# Side-chain swaps in a nanobody against a bacterial ABM domain protein

The starting design is a 116-residue nanobody that sits against a mostly helical face of its target, a bacterial ABM domain-containing protein. The structures here are computed, and every verdict on binding is a prediction drawn from the modeled interface, with nothing measured.

Target sequence: MKWLEVIKLRSAGKDSPLLEELLLSIDKFNQRGLVEMKTFHHSALESDWSIHLHWESERPQQNGSSFGLRLAQAFKEFGLVDHSIWIEEEK

Starting nanobody: QVQLQESGGGLVQAGGSLRLSCVASGRTISEDTVVWFRQAPGKERKFVAAITIKRISYAESVKGRFTISRDNAKNTVHLQMNSLKPEDTAVYYCHSFSWRTAEAYWGKGTQVTVSS

The two are predicted to dock like this:
Amino acid sequence: MKWLEVIKLRSAGKDSPLLEELLLSIDKFNQRGLVEMKTFHHSALESDWSIHLHWESERPQQNGSSFGLRLAQAFKEFGLVDHSIWIEEEK
Amino acid sequence: QVQLQESGGGLVQAGGSLRLSCVASGRTISEDTVVWFRQAPGKERKFVAAITIKRISYAESVKGRFTISRDNAKNTVHLQMNSLKPEDTAVYYCHSFSWRTAEAYWGKGTQVTVSS
């Protein structure tokens, strides 16, 4: 099945070069079922970022992939993190 | 158990050179984003240099003087620091992050002191 995992971050600190270097270095590695991984900055809010993980796999039972949960946890040191999963609607 | 250990710090006169090493144990960092930071007493931690699988970047204040490199055979990232200035005095930390595993680690730091 196809599903989307979204990690949104609102940075607590201005001038956080570590966060910026991490987000600029994003790359997909061999994760079973992970088709695509992209990072977005908010169009207006300098502190806001979003990471999208596009999956083709079984839906996880724990409100996210193990990878996505670890990623969300790793980013909590930078500010407020929102982690959500979205199921593609099909006919 | 994963550990990052910095070394190569010390006391040096202005204009001198030091080479810092960040050695990882317990996991391979060859594909990690590795970042050097420095923190002077009473100041915020500041970015120095980064190496990823795609690129290398430097803070403006160190461009042309510092060089970051990777030695994968030794699971190590180096920071070569040339033309050192008293304002380079700080504790230098390495940070490692893997986009493969979503794991992040900090080293304990190594002191660099540049005398005038």

Numbering runs sequentially along each chain, without an antibody scheme. In CDR3, Phe97, Trp99 and Ala102 lie against a greasy target surface that includes Leu22, Phe67, Leu71 and Phe75. CDR2 faces the target's Glu21 and Ser25, while framework residues gather around its Leu18. Each variant is made from, and compared with, the parent sequence, meaning the best design so far.

## Glutamate 31 to arginine and serine 57 to arginine

The predicted effect of swapping both glutamate 31 and serine 57 to arginine is favorable. In CDR1, Glu31 has no stable partner, whereas Arg31 forms a salt bridge with the target's Asp27. In CDR2, Ser57 hydrogen-bonds to the target's Glu21, and the longer Arg57 pairs with both Glu20 and Glu21.

Each swap brings positive charge to acidic surface, which plausibly explains the gain, though we cannot divide the credit. Both arginines enter the parent sequence.

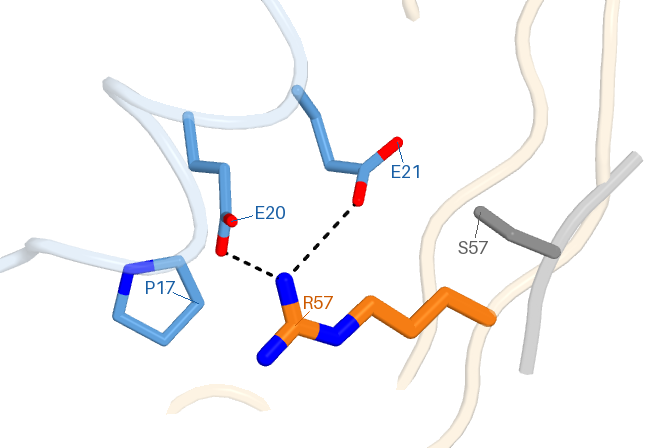
Serine 57 to arginine beside the target's Pro17, Glu20 and Glu21, with the old side chain gray, the new one orange and target residues blue. Only one of the repeated predictions is pictured each time, with dashes for its possible hydrogen bonds; the description keeps to bonds found in a majority of the models.

## Tryptophan 99 to lysine

With tryptophan 99 changed to lysine, the predicted grip on the target is far looser. The parent's indole nestles among the target's Leu22, Ile26, Met37, Leu71 and Phe75 and hydrogen-bonds to the backbone of Leu22. The lysine variant cannot be placed reliably, so its contacts are unknown. Presumably a flexible, charged chain is a poor substitute for a broad ring in such oily surroundings. Trp99 stays.

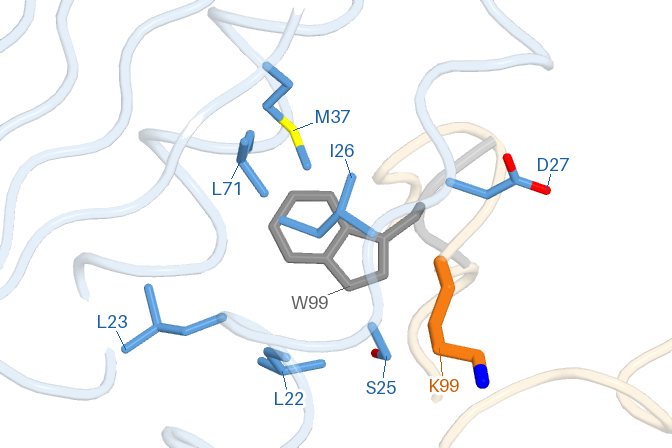
Tryptophan 99 to lysine, with target residues including Leu22, Ile26, Met37 and Leu71.

## Histidine 95 to phenylalanine

If histidine 95 becomes phenylalanine, the nanobody is expected to bind better. His95 rests against the target's Leu18, while Phe95 meets Phe78 instead. The binder's Phe37 also reaches Phe78, and its Arg45 gains a salt bridge to the target's Glu77, although Thr33 and Ala50 give up some contacts. A fully nonpolar ring probably suits this leucine and phenylalanine patch better than a polar imidazole does. Phe95 is carried forward.

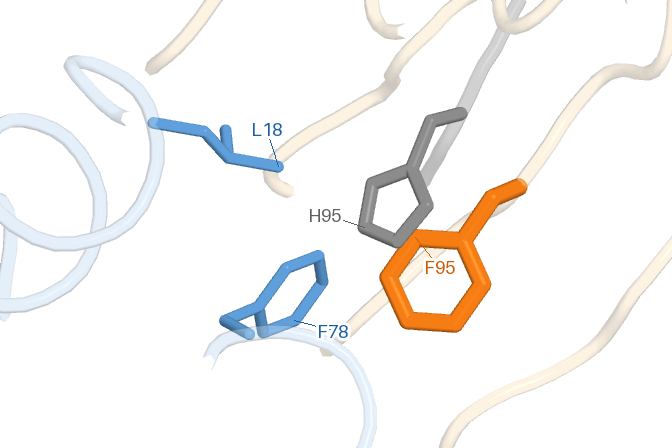
Histidine 95 to phenylalanine, with the target's Leu18 and Phe78.

## Arginine 100 to alanine

With arginine 100 cut back to alanine, predicted affinity stays about where it was. The arginine's contacts with the target's Lys28 and Phe29 disappear, but the hydrogen bond from the binder's backbone to the target's Gln31 survives. That bond needs no particular side chain, which may be why the swap costs so little. The parent sequence keeps Arg100.

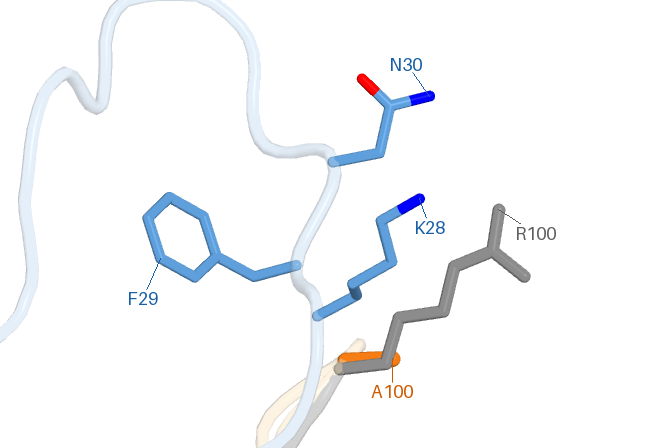
Arginine 100 to alanine, near the target's Lys28, Phe29 and Asn30.

## Phenylalanine 97 to glycine

The modeled effect of phenylalanine 97 to glycine is severely detrimental. In the parent, the ring touches the target's Leu22, Leu71 and Ala74, spanning two helices. Without it, no dependable arrangement of the complex emerges. Glycine likely leaves a hole in the hydrophobic interface and may also make CDR3 floppier. The swap is dropped.

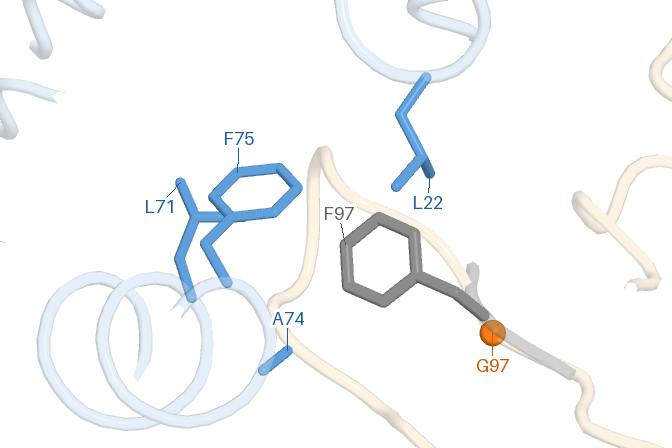
Phenylalanine 97 to glycine, laid onto the parent's pose beside the target's Leu22, Leu71, Ala74 and Phe75.

## Phenylalanine 95 to isoleucine

Changing phenylalanine 95 to isoleucine gives a looser predicted grip. Where the ring sits against the target's Phe78, isoleucine only grazes that residue and Leu18. Being hydrophobic seems insufficient here, as the shorter, branched side chain apparently lacks the reach and flat face to fill the space. Phe95 remains.

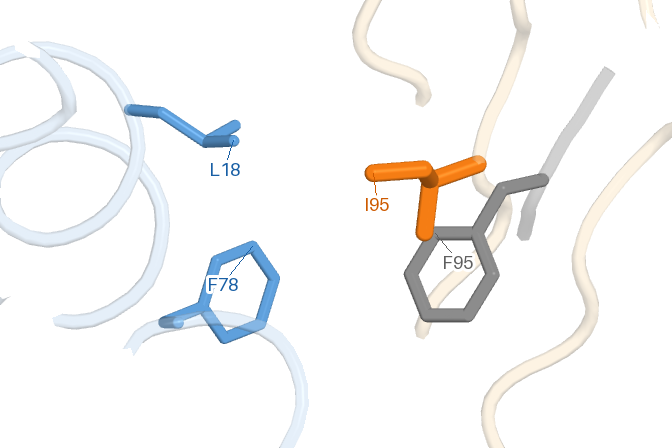
Phenylalanine 95 to isoleucine, with the target's Leu18 and Phe78.

## Arginine 57 to leucine

If arginine 57 is replaced by leucine, the nanobody is predicted to bind much worse. Leucine touches the target's Leu18 and Glu21 but cannot form the salt bridges to Glu20 and Glu21. The binder's Arg31 also loses its bridge to the target's Asp27. Nonpolar contact appears to be poor compensation for charge pairing at this acidic spot, and Arg57 is retained.

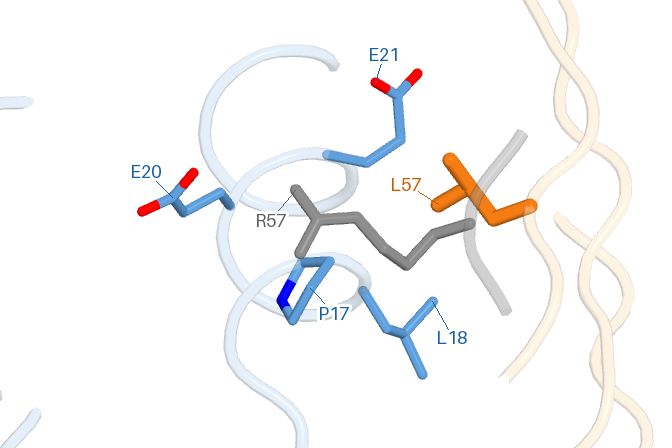
Arginine 57 to leucine, with the target's Pro17, Leu18, Glu20 and Glu21.

## Tryptophan 99 to serine

With tryptophan 99 changed to serine, computed affinity falls. Ser99 hydrogen-bonds to the backbone of the target's Ser25 and makes a main-chain bond with Asp27, but the indole's extensive contact with Leu22, Leu23, Ile26, Met37, Ile51, Leu71 and Phe75 is gone.

The penalty is milder than with lysine, perhaps because serine finds polar partners at the rim and brings no charge into the pocket. Neither replaces the ring, so Trp99 stays.

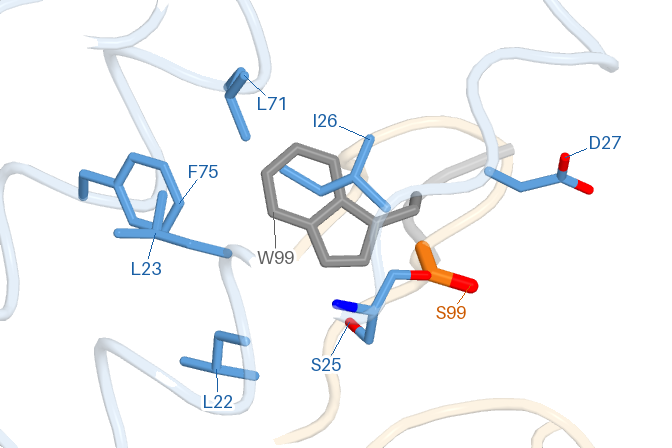
Tryptophan 99 to serine, with target residues including Leu22, Ser25, Asp27 and Phe75.

## Threonine 33 to proline

The predicted effect of threonine 33 to proline is favorable. In this parent Thr33 touches only the target's Leu22, whereas proline lies against both Leu22 and Ser25. The binder's Phe95 now also reaches the target's Leu18 and Leu22, though a few contacts elsewhere lapse. Proline's compact ring may fit the helix surface more snugly while stiffening the end of CDR1. Pro33 joins the parent sequence.

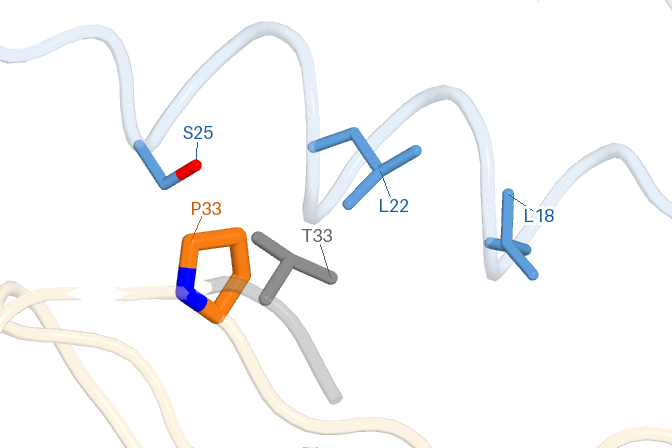
Threonine 33 to proline, beside the target's Leu18, Leu22 and Ser25.

## Isoleucine 53 to tyrosine

The variant with isoleucine 53 changed to tyrosine has a far looser modeled grip. Ile53 leans on the target's Asp27, but tyrosine finds no lasting partner. In the framework, Glu44 loses contact with the target's Lys14, and Arg45 loses its bridge to Asp15. The bulkier ring may shift how the nanobody sits, but the local contacts alone do not explain so large a drop. Ile53 is kept.

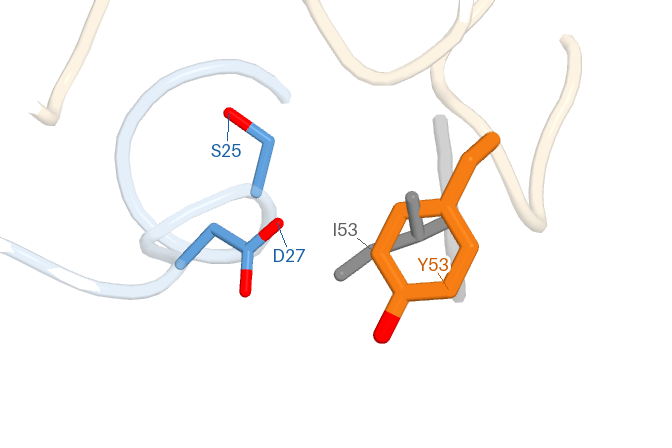
Isoleucine 53 to tyrosine, near the target's Ser25 and Asp27.

## Arginine 100 to lysine

If arginine 100 becomes lysine, the nanobody is expected to bind about equally well. As with alanine, the contact with the target's Phe29 goes and the backbone bond to Gln31 persists. Keeping the positive charge brings no evident advantage, and the parent sequence is unchanged.

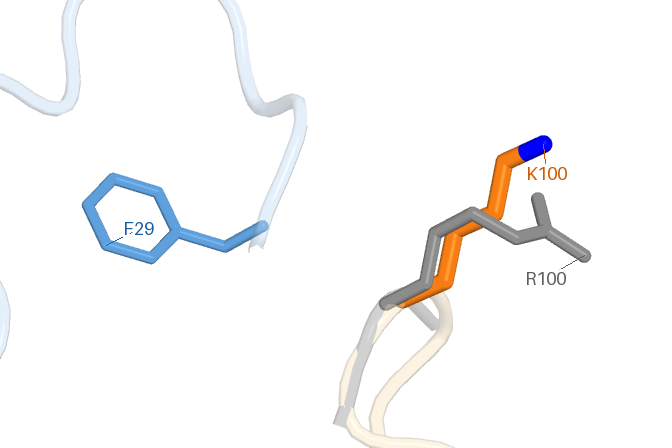
Arginine 100 to lysine, beside the target's Phe29.

## Arginine 55 to tyrosine

With arginine 55 changed to tyrosine, predicted affinity falls sharply. A salt bridge to the target's Glu21 gives way to a hydrogen bond and a contact with Leu24. The binder's Arg45 also lets go of the target's Glu77. As at position 57, the acidic helix seems to favor a full positive charge, which a hydroxyl cannot supply. Arg55 stays.

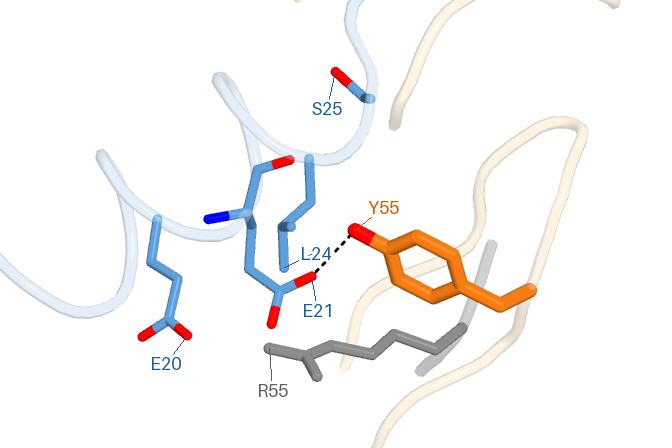
Arginine 55 to tyrosine, with the target's Glu20, Glu21, Leu24 and Ser25.

## Arginine 100 to serine

The computed effect of arginine 100 to serine is essentially neutral. Again the target's Phe29 loses its contact and Gln31 keeps its bond to the binder's backbone. Similar results for alanine, lysine and serine suggest that the main chain does the useful work here. The swap is not adopted.

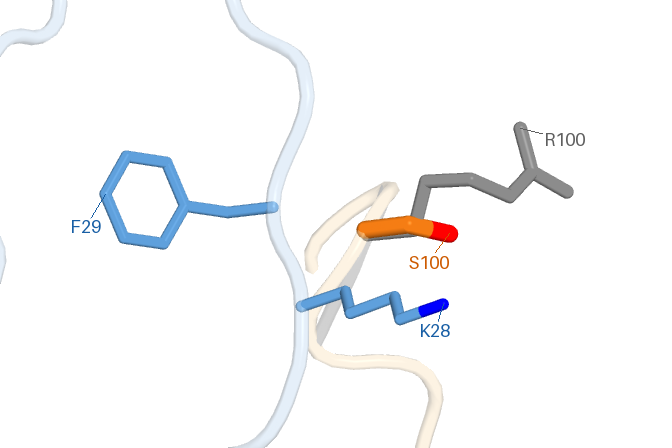
Arginine 100 to serine, near the target's Lys28 and Phe29.

## Arginine 57 to glutamate and glutamate 103 to aspartate

Changing arginine 57 to glutamate together with glutamate 103 to aspartate leaves the predicted grip far looser. Glu57 forfeits the bridges to the target's Glu20 and Glu21 and puts a negative charge close to Glu21. Asp103 just brushes the target's Arg70, where Glu103 has no regular partner. Given the leucine result, the charge reversal is the likelier cause, though this variant cannot separate the swaps. Neither is kept.

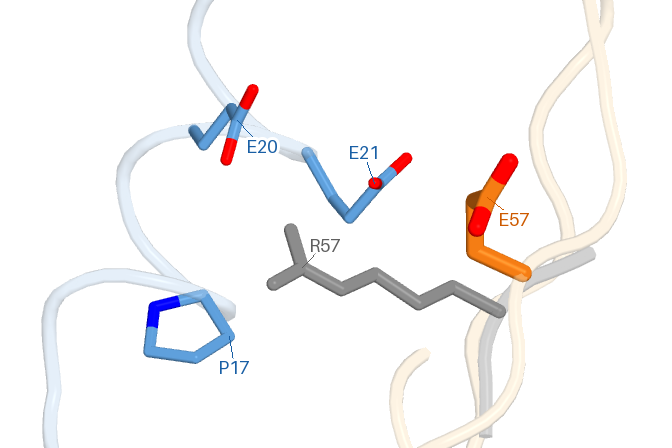
Arginine 57 to glutamate, with the target's Pro17, Glu20 and Glu21.

## Proline 33 to asparagine and arginine 100 to tyrosine

If proline 33 becomes asparagine and arginine 100 becomes tyrosine, the nanobody is predicted to bind worse. Asn33 still touches the target's Leu22 and trades proline's close fit against Ser25 for a hydrogen bond. Tyr100 spreads over the target's Lys28, Phe29 and Asn30 and hydrogen-bonds to Asn30, but the backbone bond to Gln31 is lost.

Losing either the proline or that bond, which every neutral swap at position 100 preserves, could account for the decline. The parent sequence stands.

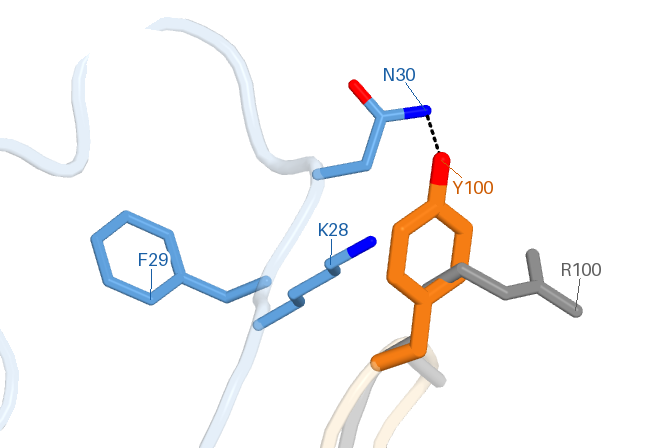
Arginine 100 to tyrosine, beside the target's Lys28, Phe29 and Asn30.

## Phenylalanine 97 to serine and alanine 102 to valine

With phenylalanine 97 changed to serine and alanine 102 to valine, modeled affinity falls steeply. In the parent, Phe97 meets the target's Leu71 and Phe75, and Ala102 tucks against Phe67, Arg70 and Leu71. The variant yields no trustworthy complex. Losing the ring could be enough, as the glycine variant suggests, so valine's own effect is unknown. Both swaps are discarded.

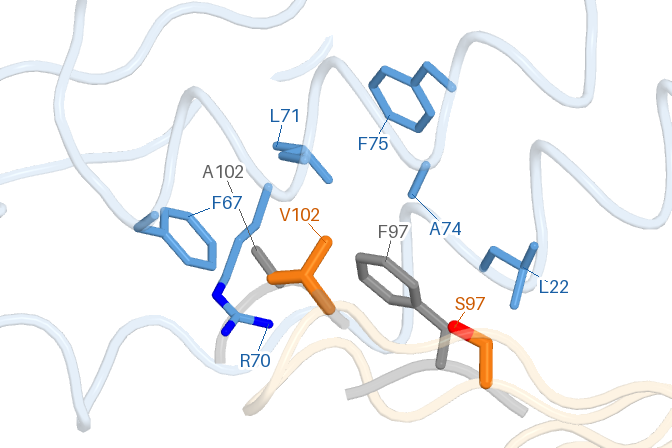
Phenylalanine 97 to serine and alanine 102 to valine, with target residues including Phe67, Arg70, Leu71 and Phe75.

## Phenylalanine 95 to tryptophan

The predicted effect of phenylalanine 95 to tryptophan is strongly detrimental. The indole still meets the target's Leu22 and Phe78 but loses Leu18. The binder's Pro33, Glu44 and Arg45 also lose contacts, as though the larger ring nudges the partners out of register. Taken with histidine and isoleucine, this suggests a site that prefers a nonpolar ring of phenylalanine's size. Phe95 stays.

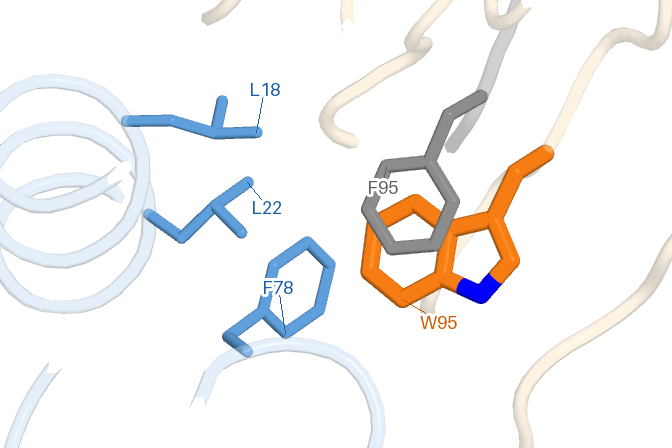
Phenylalanine 95 to tryptophan, with the target's Leu18, Leu22 and Phe78.

## The resulting design

The best design carries glutamate 31 to arginine, threonine 33 to proline, serine 57 to arginine and histidine 95 to phenylalanine. It is predicted to bind far better than the start, and its interface is modeled with confidence.

Final nanobody: QVQLQESGGGLVQAGGSLRLSCVASGRTISRDPVVWFRQAPGKERKFVAAITIKRIRYAESVKGRFTISRDNAKNTVHLQMNSLKPEDTAVYYCFSFSWRTAEAYWGKGTQVTVSS

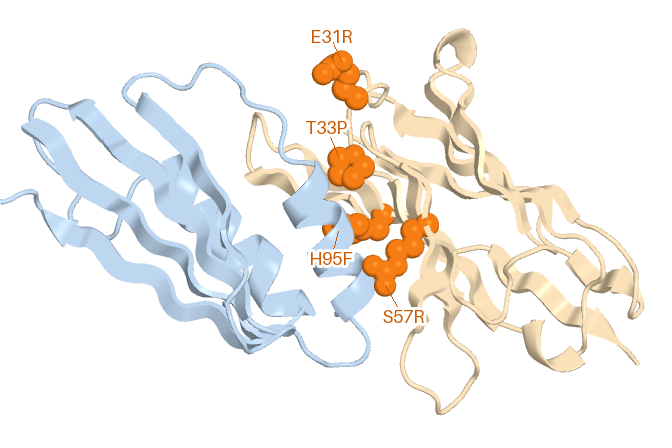
The whole final complex, with the target pale blue, the binder pale orange and side chains that differ from the start as orange spheres.

## What this target wants from a binder

The predictions favor a hydrophobic center filled by well-fitted rings. The binder's Trp99 occupies the pocket around the target's Leu22, Ile26, Met37 and Phe75, Phe97 covers Leu71 and Phe75, and Phe95 fits among Leu18, Leu22 and Phe78. Beside them, proline is preferred to threonine at binder position 33.

Around that center, they favor positive charge facing the target's acids, with Arg55 and Arg57 against the Glu20 and Glu21 patch. Arg31 pairs with the target's Asp27, though its contribution is never tested alone. Binder position 100 accepts alanine, lysine or serine, all of which preserve the backbone bond to the target's Gln31.

The changes to avoid, on these predictions, are removing the rings at binder positions 97 and 99, using isoleucine or tryptophan at 95, putting tyrosine at 53, and giving up the positive charge at 55 or 57.